The target is small ribosomal subunit protein bS20 from Fibrobacterota.

Target sequence: MPSHKSCRKRIATSKKQNVRNRTAKSRMNTAIKRVLSAKDSTSAQTELKNAYSVIDKTAQAGIIHRNMAANRKASLAKAVRKIGA

Starting nanobody, numbered sequentially along the chain: QVQLQESGGGLVQAGDSLRLSCAASGRTDSLETMGWFRQAPGKEREFVAGIYWNVDLTHYADFVKGRFTISRDNVKNTVYLQMNSLKPEDTAVYYCAARGGFIVVSRPDAYDYWGQGTQVTVSS

A model of the two together, with the target as the first chain:
């Protein structure tokens, strides 16, 4: 039965990448949560700067597409502008 | 291209519980914000509860006072509203709403997609 070993290697490599991807996405989601939980505009803007950095790092690592990163940053900034309005 | 379908409404007595469901179909992978609103006859539509889908952050209107809980099931693409200790004042048509981005969850004018509503009637 040829190719059985290469199938096992791909499964193992995929599992390791999946754990790393989930951890990075969880860090990104935590940063977004801090923005959306902010009580006032000053703290929301501070958290937004951190969320931008985390979203960009997640995209640079290839974990999310650059278009998703741009969309999340844009919608998050738009939501922050409504806090305190 | 998102369709929302509410279910679970009905006629109950004061003190009873109901669980509303909002099933989302279509291009749901982009949804970020979902909310429940209600509208009683002759009144303005009002915010009940909302959730930021992917970050699992919830918000509630002040009148809820711990009686309602919003939750989600990502596998079924469904958002729930568990309503406990129902009062006659809770009588309304309940609407599910969704948006593809982050918005202030309590602002109805910010949502792009709406269900047709489900009637909840609470008799004394």
């Amino acid at each position: 039965m040829p190719s059985h070993k290469s199938c096992r290697k791909r499964i193992a490599t995929s599992k390791k990448q999946n754990v790393r991807n989930r951890t990075a996405k969880s860090r990104m989601n935590t940063a977004i949560k801090r923005v959306l939980s902010a009580k006032d505009s000053t703290s929301a803007q501070t958290e937004l700067k951190n969320a931008y950095s985390v979203i960009d790092k997640t995209a640079q690592a290839g974990i999310i597409h650059r278009n998703m990163a741009a969309n999340r940053k844009a919608s998050l900034a738009k939501a922050v502008r409504k806090i305190g309005a | 291209q998102v369709q929302l379908q509410e279910s679970g409404g009905g006629l109950v007595q004061a003190g009873d519980s109901l669980r509303l469901s909002c099933a989302a179909s279509g291009r749901t992978d982009s949804l970020e914000t979902m909310g429940w609103f209600r509208q009683a006859p002759g009144k303005e539509r009002e915010f009940v509860a909302g959730i930021y889908w992917n970050v699992d952050l919830t918000h509630y209107a002040d009148f809820v006072k711990g009686r309602f809980t919003i939750s989600r099931d990502n596998v079924k693409n469904t958002v729930y509203l568990q309503m406990n200790s129902l009062k006659p004042e809770d009588t309304a048509v309940y609407y599910c709403a969704a948006r593809g981005g982050f918005i202030v969850v309590s602002r109805p004018d910010a949502y792009d997609y709406w269900g047709q509503g489900t009637q909840v009637t609470v008799s004394s």

All structures and effects on binding described here were predicted by computer rather than measured.

## Mutant 1: F102Q

The CDR3 mutation F102Q was predicted to impair binding severely. In the starting design, the phenylalanine lay against target residues I32, L36, S75 and L76, a largely hydrophobic patch formed by two helical segments. With glutamine, the nanobody could not be placed reliably on the target. A flexible polar amide was probably a poor substitute for a ring covering these side chains, and the starting design remained the running best.

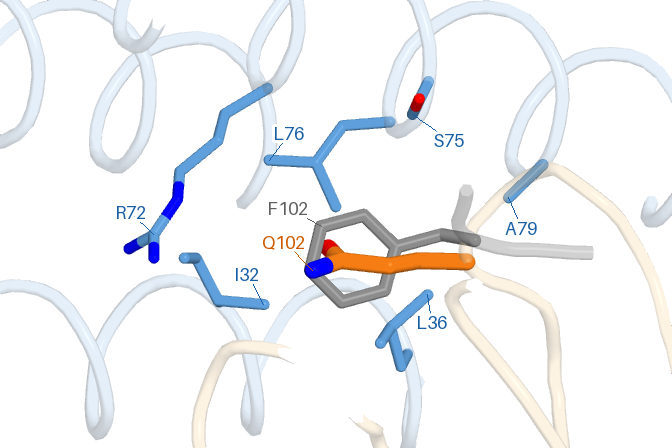
F102Q with target residues I32, L36, R72, S75, L76 and A79; in the close-ups, the old side chain is gray, the new one orange and the target's residues blue. Throughout, dashed lines are the polar contacts of just the one model drawn; the text goes by what most predictions agree on, which may be fewer bonds.

## Mutant 2: D56N and L57R

Together, D56N and L57R in CDR2 were expected to hurt badly. Binder D56 had only grazed target K33, whereas L57 had rested against both K33 and L36. The mutant had no dependable binding geometry. Arginine may have been unwelcome beside a lysine and a leucine, especially with a neighboring negative charge removed, but the two effects could not be separated.

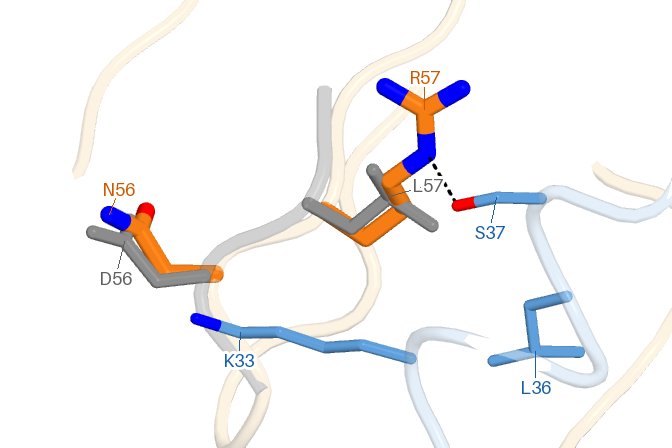
L57R and D56N with target residues K33, L36 and S37.

## Mutant 3: Y52P, N54F and L57I

A mutant combining Y52P, N54F and L57I in CDR2 was expected to be a much weaker binder. Originally, binder Y52 met target L36, N54 lightly touched target N29 and R72, and L57 leaned on target K33 and L36. No credible complex emerged after the change. Proline removed an aromatic contact and could have distorted the loop, although either of the other mutations might have contributed.

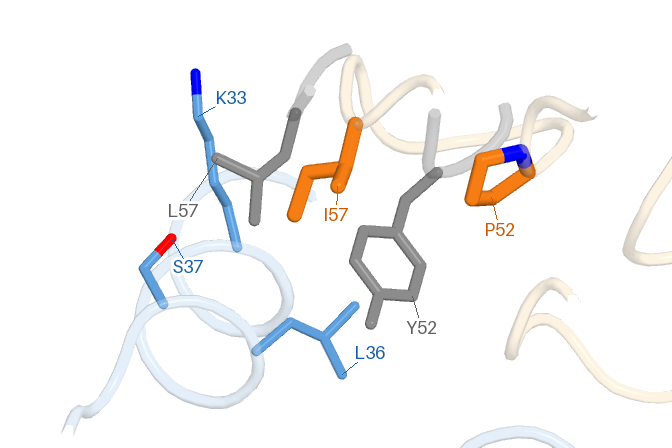
L57I and Y52P with target residues K33, L36 and S37.

## Mutant 4: F102L

On its own, F102L was predicted to be very harmful. The ring's contacts with target I32, L36, S75 and L76 gave way to an uncertain placement of the whole nanobody. Since leucine is also hydrophobic, the result suggested that this patch needed the size and flat shape of phenylalanine as well as its nonpolar character.

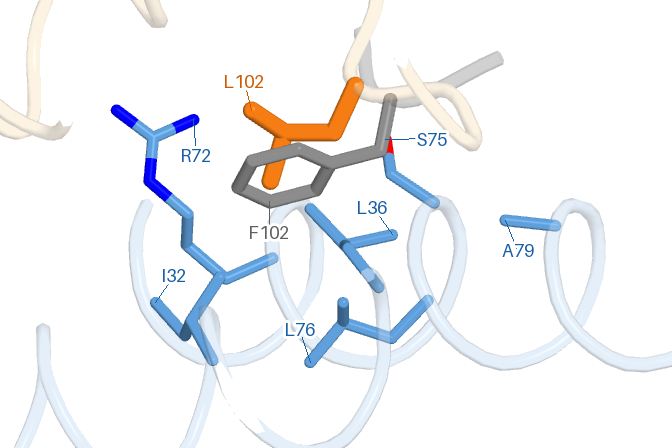
F102L with target residues I32, L36, R72, S75, L76 and A79.

## Mutant 5: N54D, R99A and I103V

The combination of N54D in CDR2 with R99A and I103V in CDR3 was predicted to improve binding. Where asparagine had only brushed target N29 and R72, binder D54 formed a salt bridge with R72. R99A removed a positive charge from beside target K78, leaving an alanine with no persistent contact. Valine at binder position 103 skimmed target A79, just as isoleucine had.

Better charge matching with this basic surface was a plausible explanation, though no mutation was tested alone. All three were carried forward in the new running best.

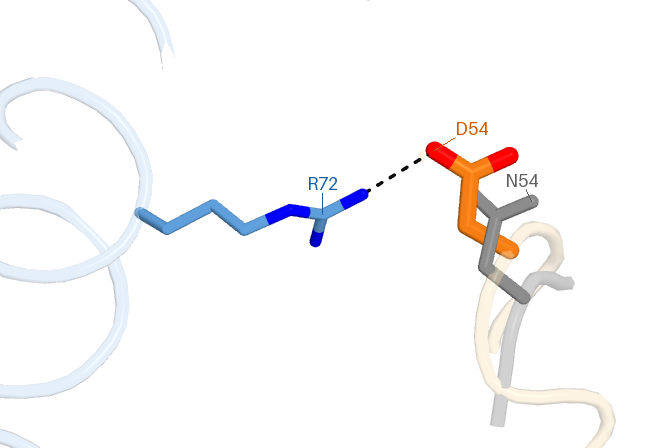
N54D with target residue R72.

## Mutant 6: L57I

Compared with the new running best, L57I was expected to hurt considerably. Leucine had contacted target K33 in this background, and isoleucine reached N29 and I32 as well. However, binder V55 lost its backbone hydrogen bond to target K33, and binder V104 lost contact with target K82. Isoleucine branches closer to the backbone, which may have disturbed the fit of CDR2 despite the broader contact. Leucine was retained.

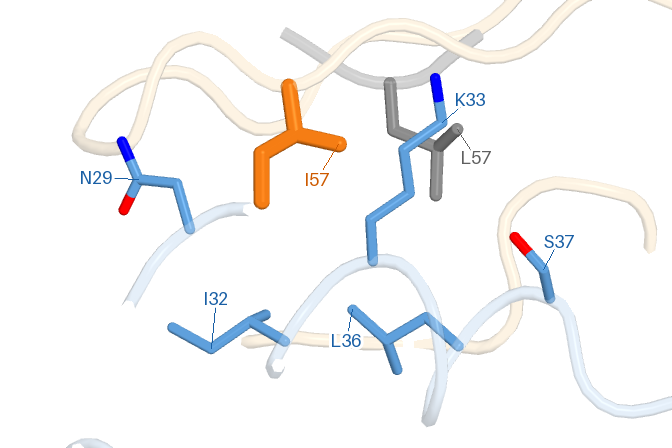
L57I with target residues N29, I32, K33, L36 and S37.

## Mutant 7: E32R, F102L and R107E

Combining E32R in CDR1 with F102L and R107E in CDR3 was predicted to impair binding greatly. Binder E32 had formed a salt bridge with target R72, and binder R107 had hydrogen-bonded to the target backbone at K82 and A85. F102 now lay against target R72 as well as its original patch, with a backbone hydrogen bond to S75.

The mutant yielded no trustworthy arrangement. Reversing the charge at binder position 32 probably exchanged attraction for repulsion, and F102L had already been unfavorable alone. The part played by R107E was unknown.

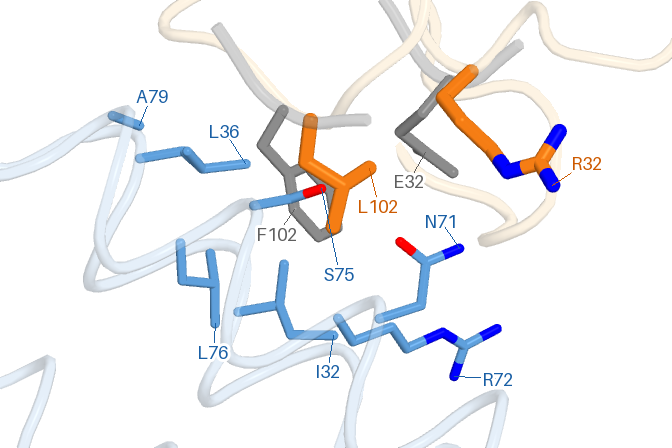
F102L and E32R with target residues I32, L36, N71, R72, S75, L76 and A79.

## Mutant 8: V55K

The V55K mutant was expected to be a weaker binder. This CDR2 valine had nestled against target N29, I32 and K33, with its backbone hydrogen-bonded to K33, whereas lysine made no lasting contact. The nanobody shifted, bringing its D54 and L57 to target N29 and giving its T58 a backbone hydrogen bond to K33.

In exchange, binder D54 lost its salt bridge with target R72, and V104 parted from target K82. A long, positive side chain seemed ill suited to a compact site bordered by lysine.

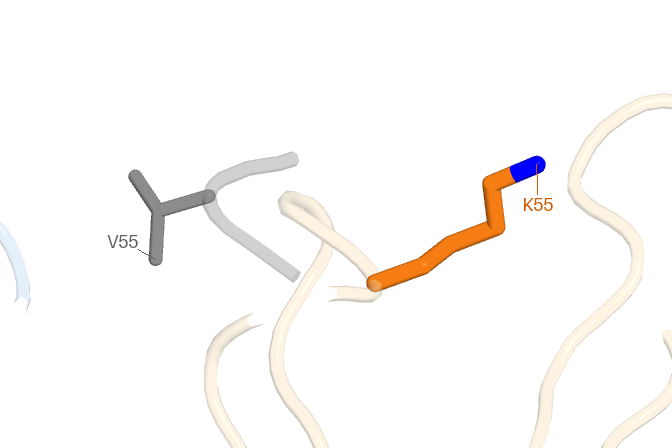
V55K, with the old binder superimposed on the new pose and no target residue near enough to be drawn.

## Mutant 9: F102V and R107M

F102V paired with R107M was predicted to be highly harmful. The mutations removed the ring spanning the target's hydrophobic patch and the arginine that bonded to its backbone at K82 and A85. Where the mutant would sit was unclear. Valine was probably too small to stand in for phenylalanine, although a cost from methionine could not be excluded.

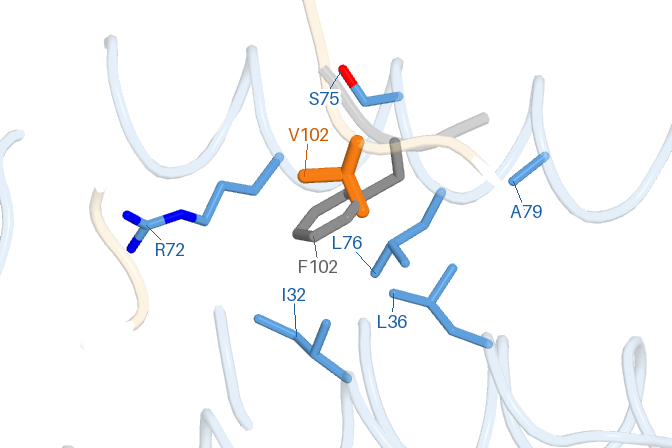
F102V with target residues I32, L36, R72, S75, L76 and A79.

## Mutant 10: A110Y

In CDR3, A110Y was expected to hurt. Alanine had made no consistent contact, while tyrosine settled against target K82. That added contact did not explain the decline. The bulky ring may have been awkward for the loop to accommodate, and the mutation was not kept.

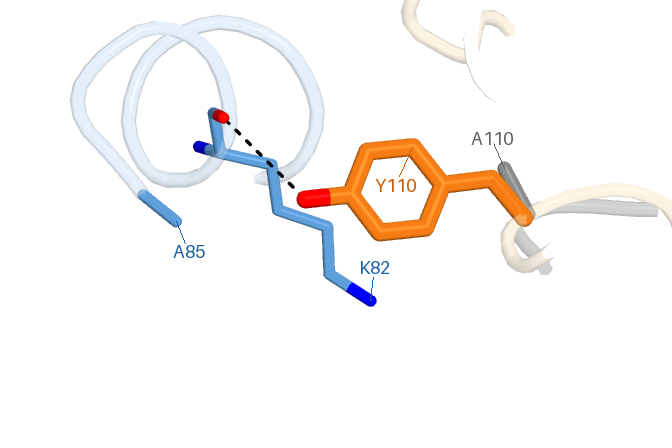
A110Y with target residues K82 and A85.

## Mutant 11: R107L

R107L, also in CDR3, was predicted to be helpful. Arginine's hydrogen bonds to the target backbone at K82 and A85 disappeared, and leucine made only glancing contact with K82. In the starting design, this arginine had been close to the positive charge of K82, so relief of repulsion may have outweighed the lost bonds. The mutant became the running best.

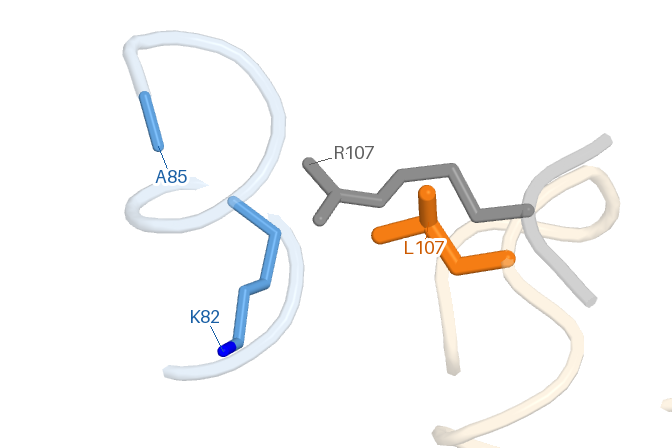
R107L with target residues K82 and A85.

## Mutant 12: W53L and G100D

With W53L in CDR2 and G100D in CDR3, the nanobody was expected to be a stronger binder. Neither position engaged the target consistently before or after. Elsewhere, binder L57 lost contact with target L36, as did binder V104 with target K82, so the contacts did not account for the gain. An effect on loop shape or overall charge was possible. Both mutations joined the running best.

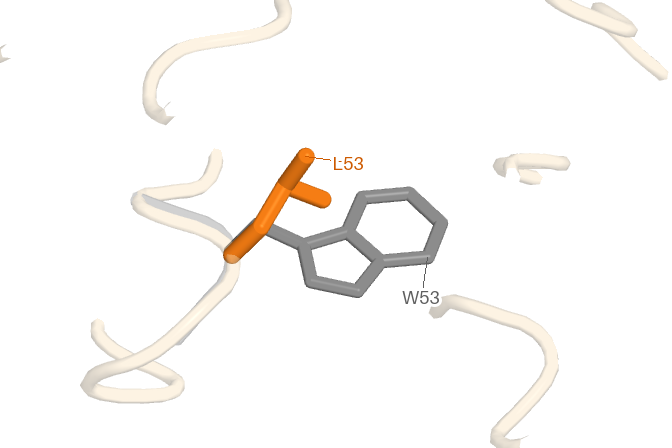
W53L, with no target residue near enough to be drawn.

## Mutant 13: Y52M and F102H

Y52M and F102H together were predicted to impair binding sharply. Methionine kept tyrosine's contact with target L36 and added I32. Histidine retained only target L36, giving up I32, R72, S75 and L76 along with the backbone hydrogen bond to S75.

The nanobody moved, and its V55 let go of target I32 and K33, while its L57 met target N29 and its T58 and H59 met K33. The smaller, more polar ring probably covered the patch poorly, though Y52M may have shared responsibility.

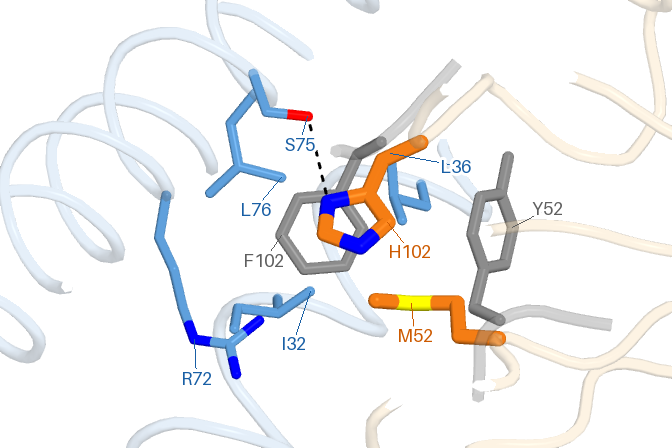
F102H and Y52M with target residues I32, L36, R72, S75 and L76.

## Mutant 14: F102L

Tested alone on the current running best, F102L was expected to give a far weaker binder. This time the contacts could be compared directly. Leucine still touched target R72 and S75, but it lost I32, L36 and L76 and the backbone hydrogen bond to S75. The missing side-chain partners were all hydrophobic, supporting the idea that phenylalanine's reach let it bridge the two helical segments.

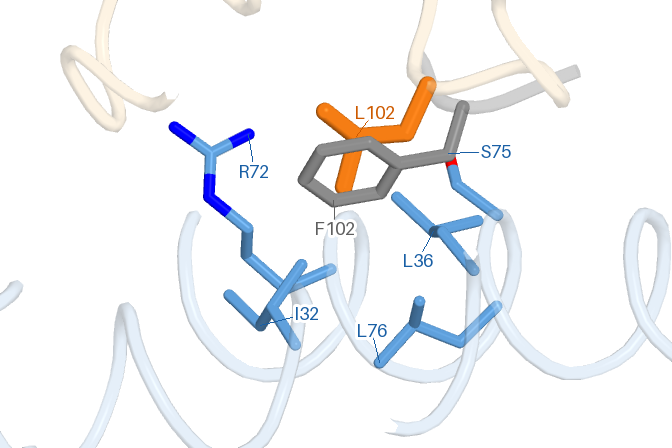
F102L with target residues I32, L36, R72, S75 and L76.

## Mutant 15: G101N

The neighboring CDR3 mutation G101N was predicted to be harmful. Glycine had scarcely reached target S75, and asparagine made fuller contact with it. Binder L57 also regained target L36, and binder H59 formed a hydrogen bond to the L36 backbone. These gains left the outcome unexplained. Glycine, which was retained, may have allowed a backbone shape that helped seat F102.

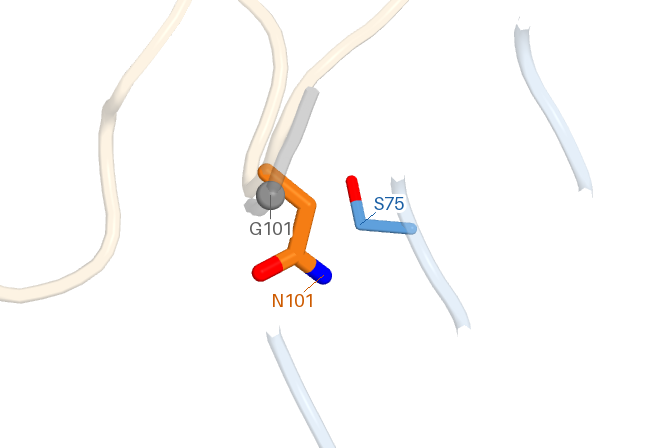
G101N with target residue S75.

## Mutant 16: E32M and Y52W

The pair E32M and Y52W was expected to hurt. Binder E32 had only a marginal contact with target R72 at this stage, and methionine had no stable one. Tryptophan met target L36 as tyrosine had, but the nanobody changed position. Its V55 lost target I32 and K33, including the backbone hydrogen bond, while its L57, T58 and H59 picked up target N29, K33 and S37, respectively. Either the larger ring or the loss of a negative charge could have prompted the move.

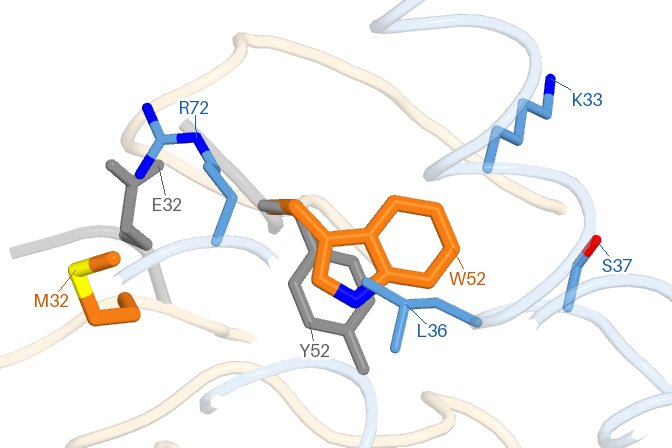
Y52W and E32M with target residues K33, L36, S37 and R72.

## Mutant 17: V55Q and F102Y

The mutant carrying V55Q and F102Y was expected to be a much weaker binder. Valine had covered target N29, I32 and K33, and phenylalanine the adjoining patch around I32, L36 and L76. No convincing bound arrangement was found once they were replaced. Both mutations introduced polar groups, which are costly to bury without hydrogen-bond partners, so either could have been responsible.

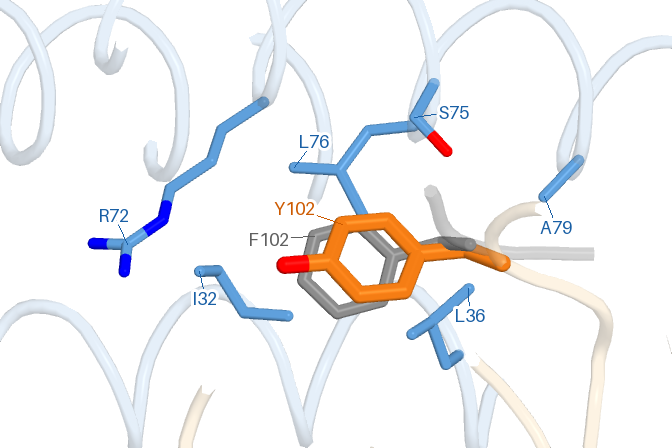
F102Y with target residues I32, L36, R72, S75, L76 and A79.

## Mutant 18: A110D and Y111F

A110D with Y111F in CDR3 was expected to help. Unlike alanine, binder D110 lay against target K82 and formed a salt bridge with it, while position 111 had no sustained contact in either form. Binder L107 closed onto K82, L57 returned to target L36, and H59 hydrogen-bonded to the L36 backbone.

The contrast with A110Y suggested that a complementary charge mattered more here than contact alone, although Y111F could also have contributed. Both mutations were kept.

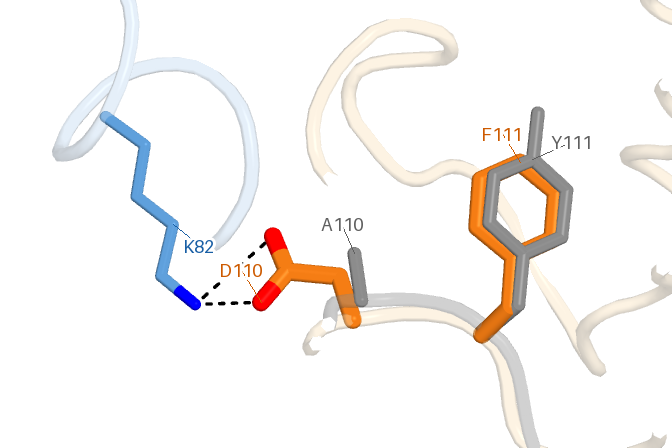
A110D and Y111F with target residue K82.

## The final design and what the predictions favored

Mutant 18 was the best overall and was expected to be a far stronger binder than the starting nanobody, with a confidently modelled interface. It carried W53L, N54D, R99A, G100D, I103V, R107L, A110D and Y111F.

Final sequence: QVQLQESGGGLVQAGDSLRLSCAASGRTDSLETMGWFRQAPGKEREFVAGIYLDVDLTHYADFVKGRFTISRDNVKNTVYLQMNSLKPEDTAVYYCAAADGFVVVSLPDDFDYWGQGTQVTVSS

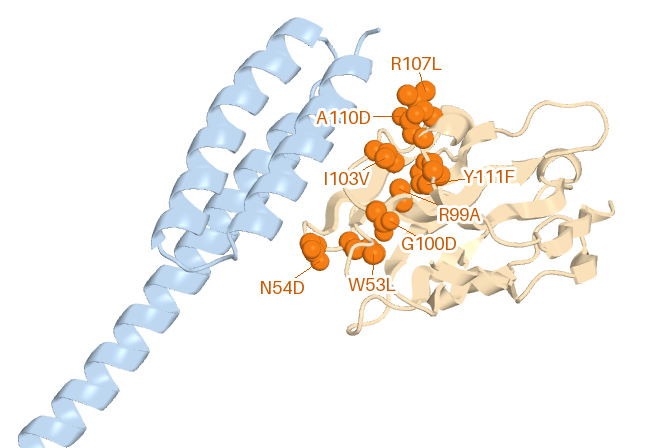
The whole final complex, with the target pale blue, the binder pale orange and the side chains that differ from the start shown as orange spheres.

Above all, the predictions favored phenylalanine at binder position 102, spanning target I32, L36, R72, S75 and L76. Every mutant that replaced it fared much worse, though only glutamine and leucine were tested alone. Glycine was preferred to asparagine beside it at 101. In CDR2, the favored arrangement placed Y52 on target L36, the compact V55 on target N29, I32 and K33, and L57 on target K33 and L36. Hydrogen bonds joined the V55 backbone to K33 and binder H59 to the L36 backbone.

Around this core, the predictions favored acidic or neutral side chains facing the target's basic ones. Binder E32 and D54 paired with target R72, and binder D110 with target K82, while the nonpolar V104 and L107 rested on target A79 and K82, respectively. The results argued against positive charges near target K33, R72, K78 and K82, against isoleucine at binder position 57 and tyrosine at 110, and against gaining new contacts at the expense of those made by V55 and F102.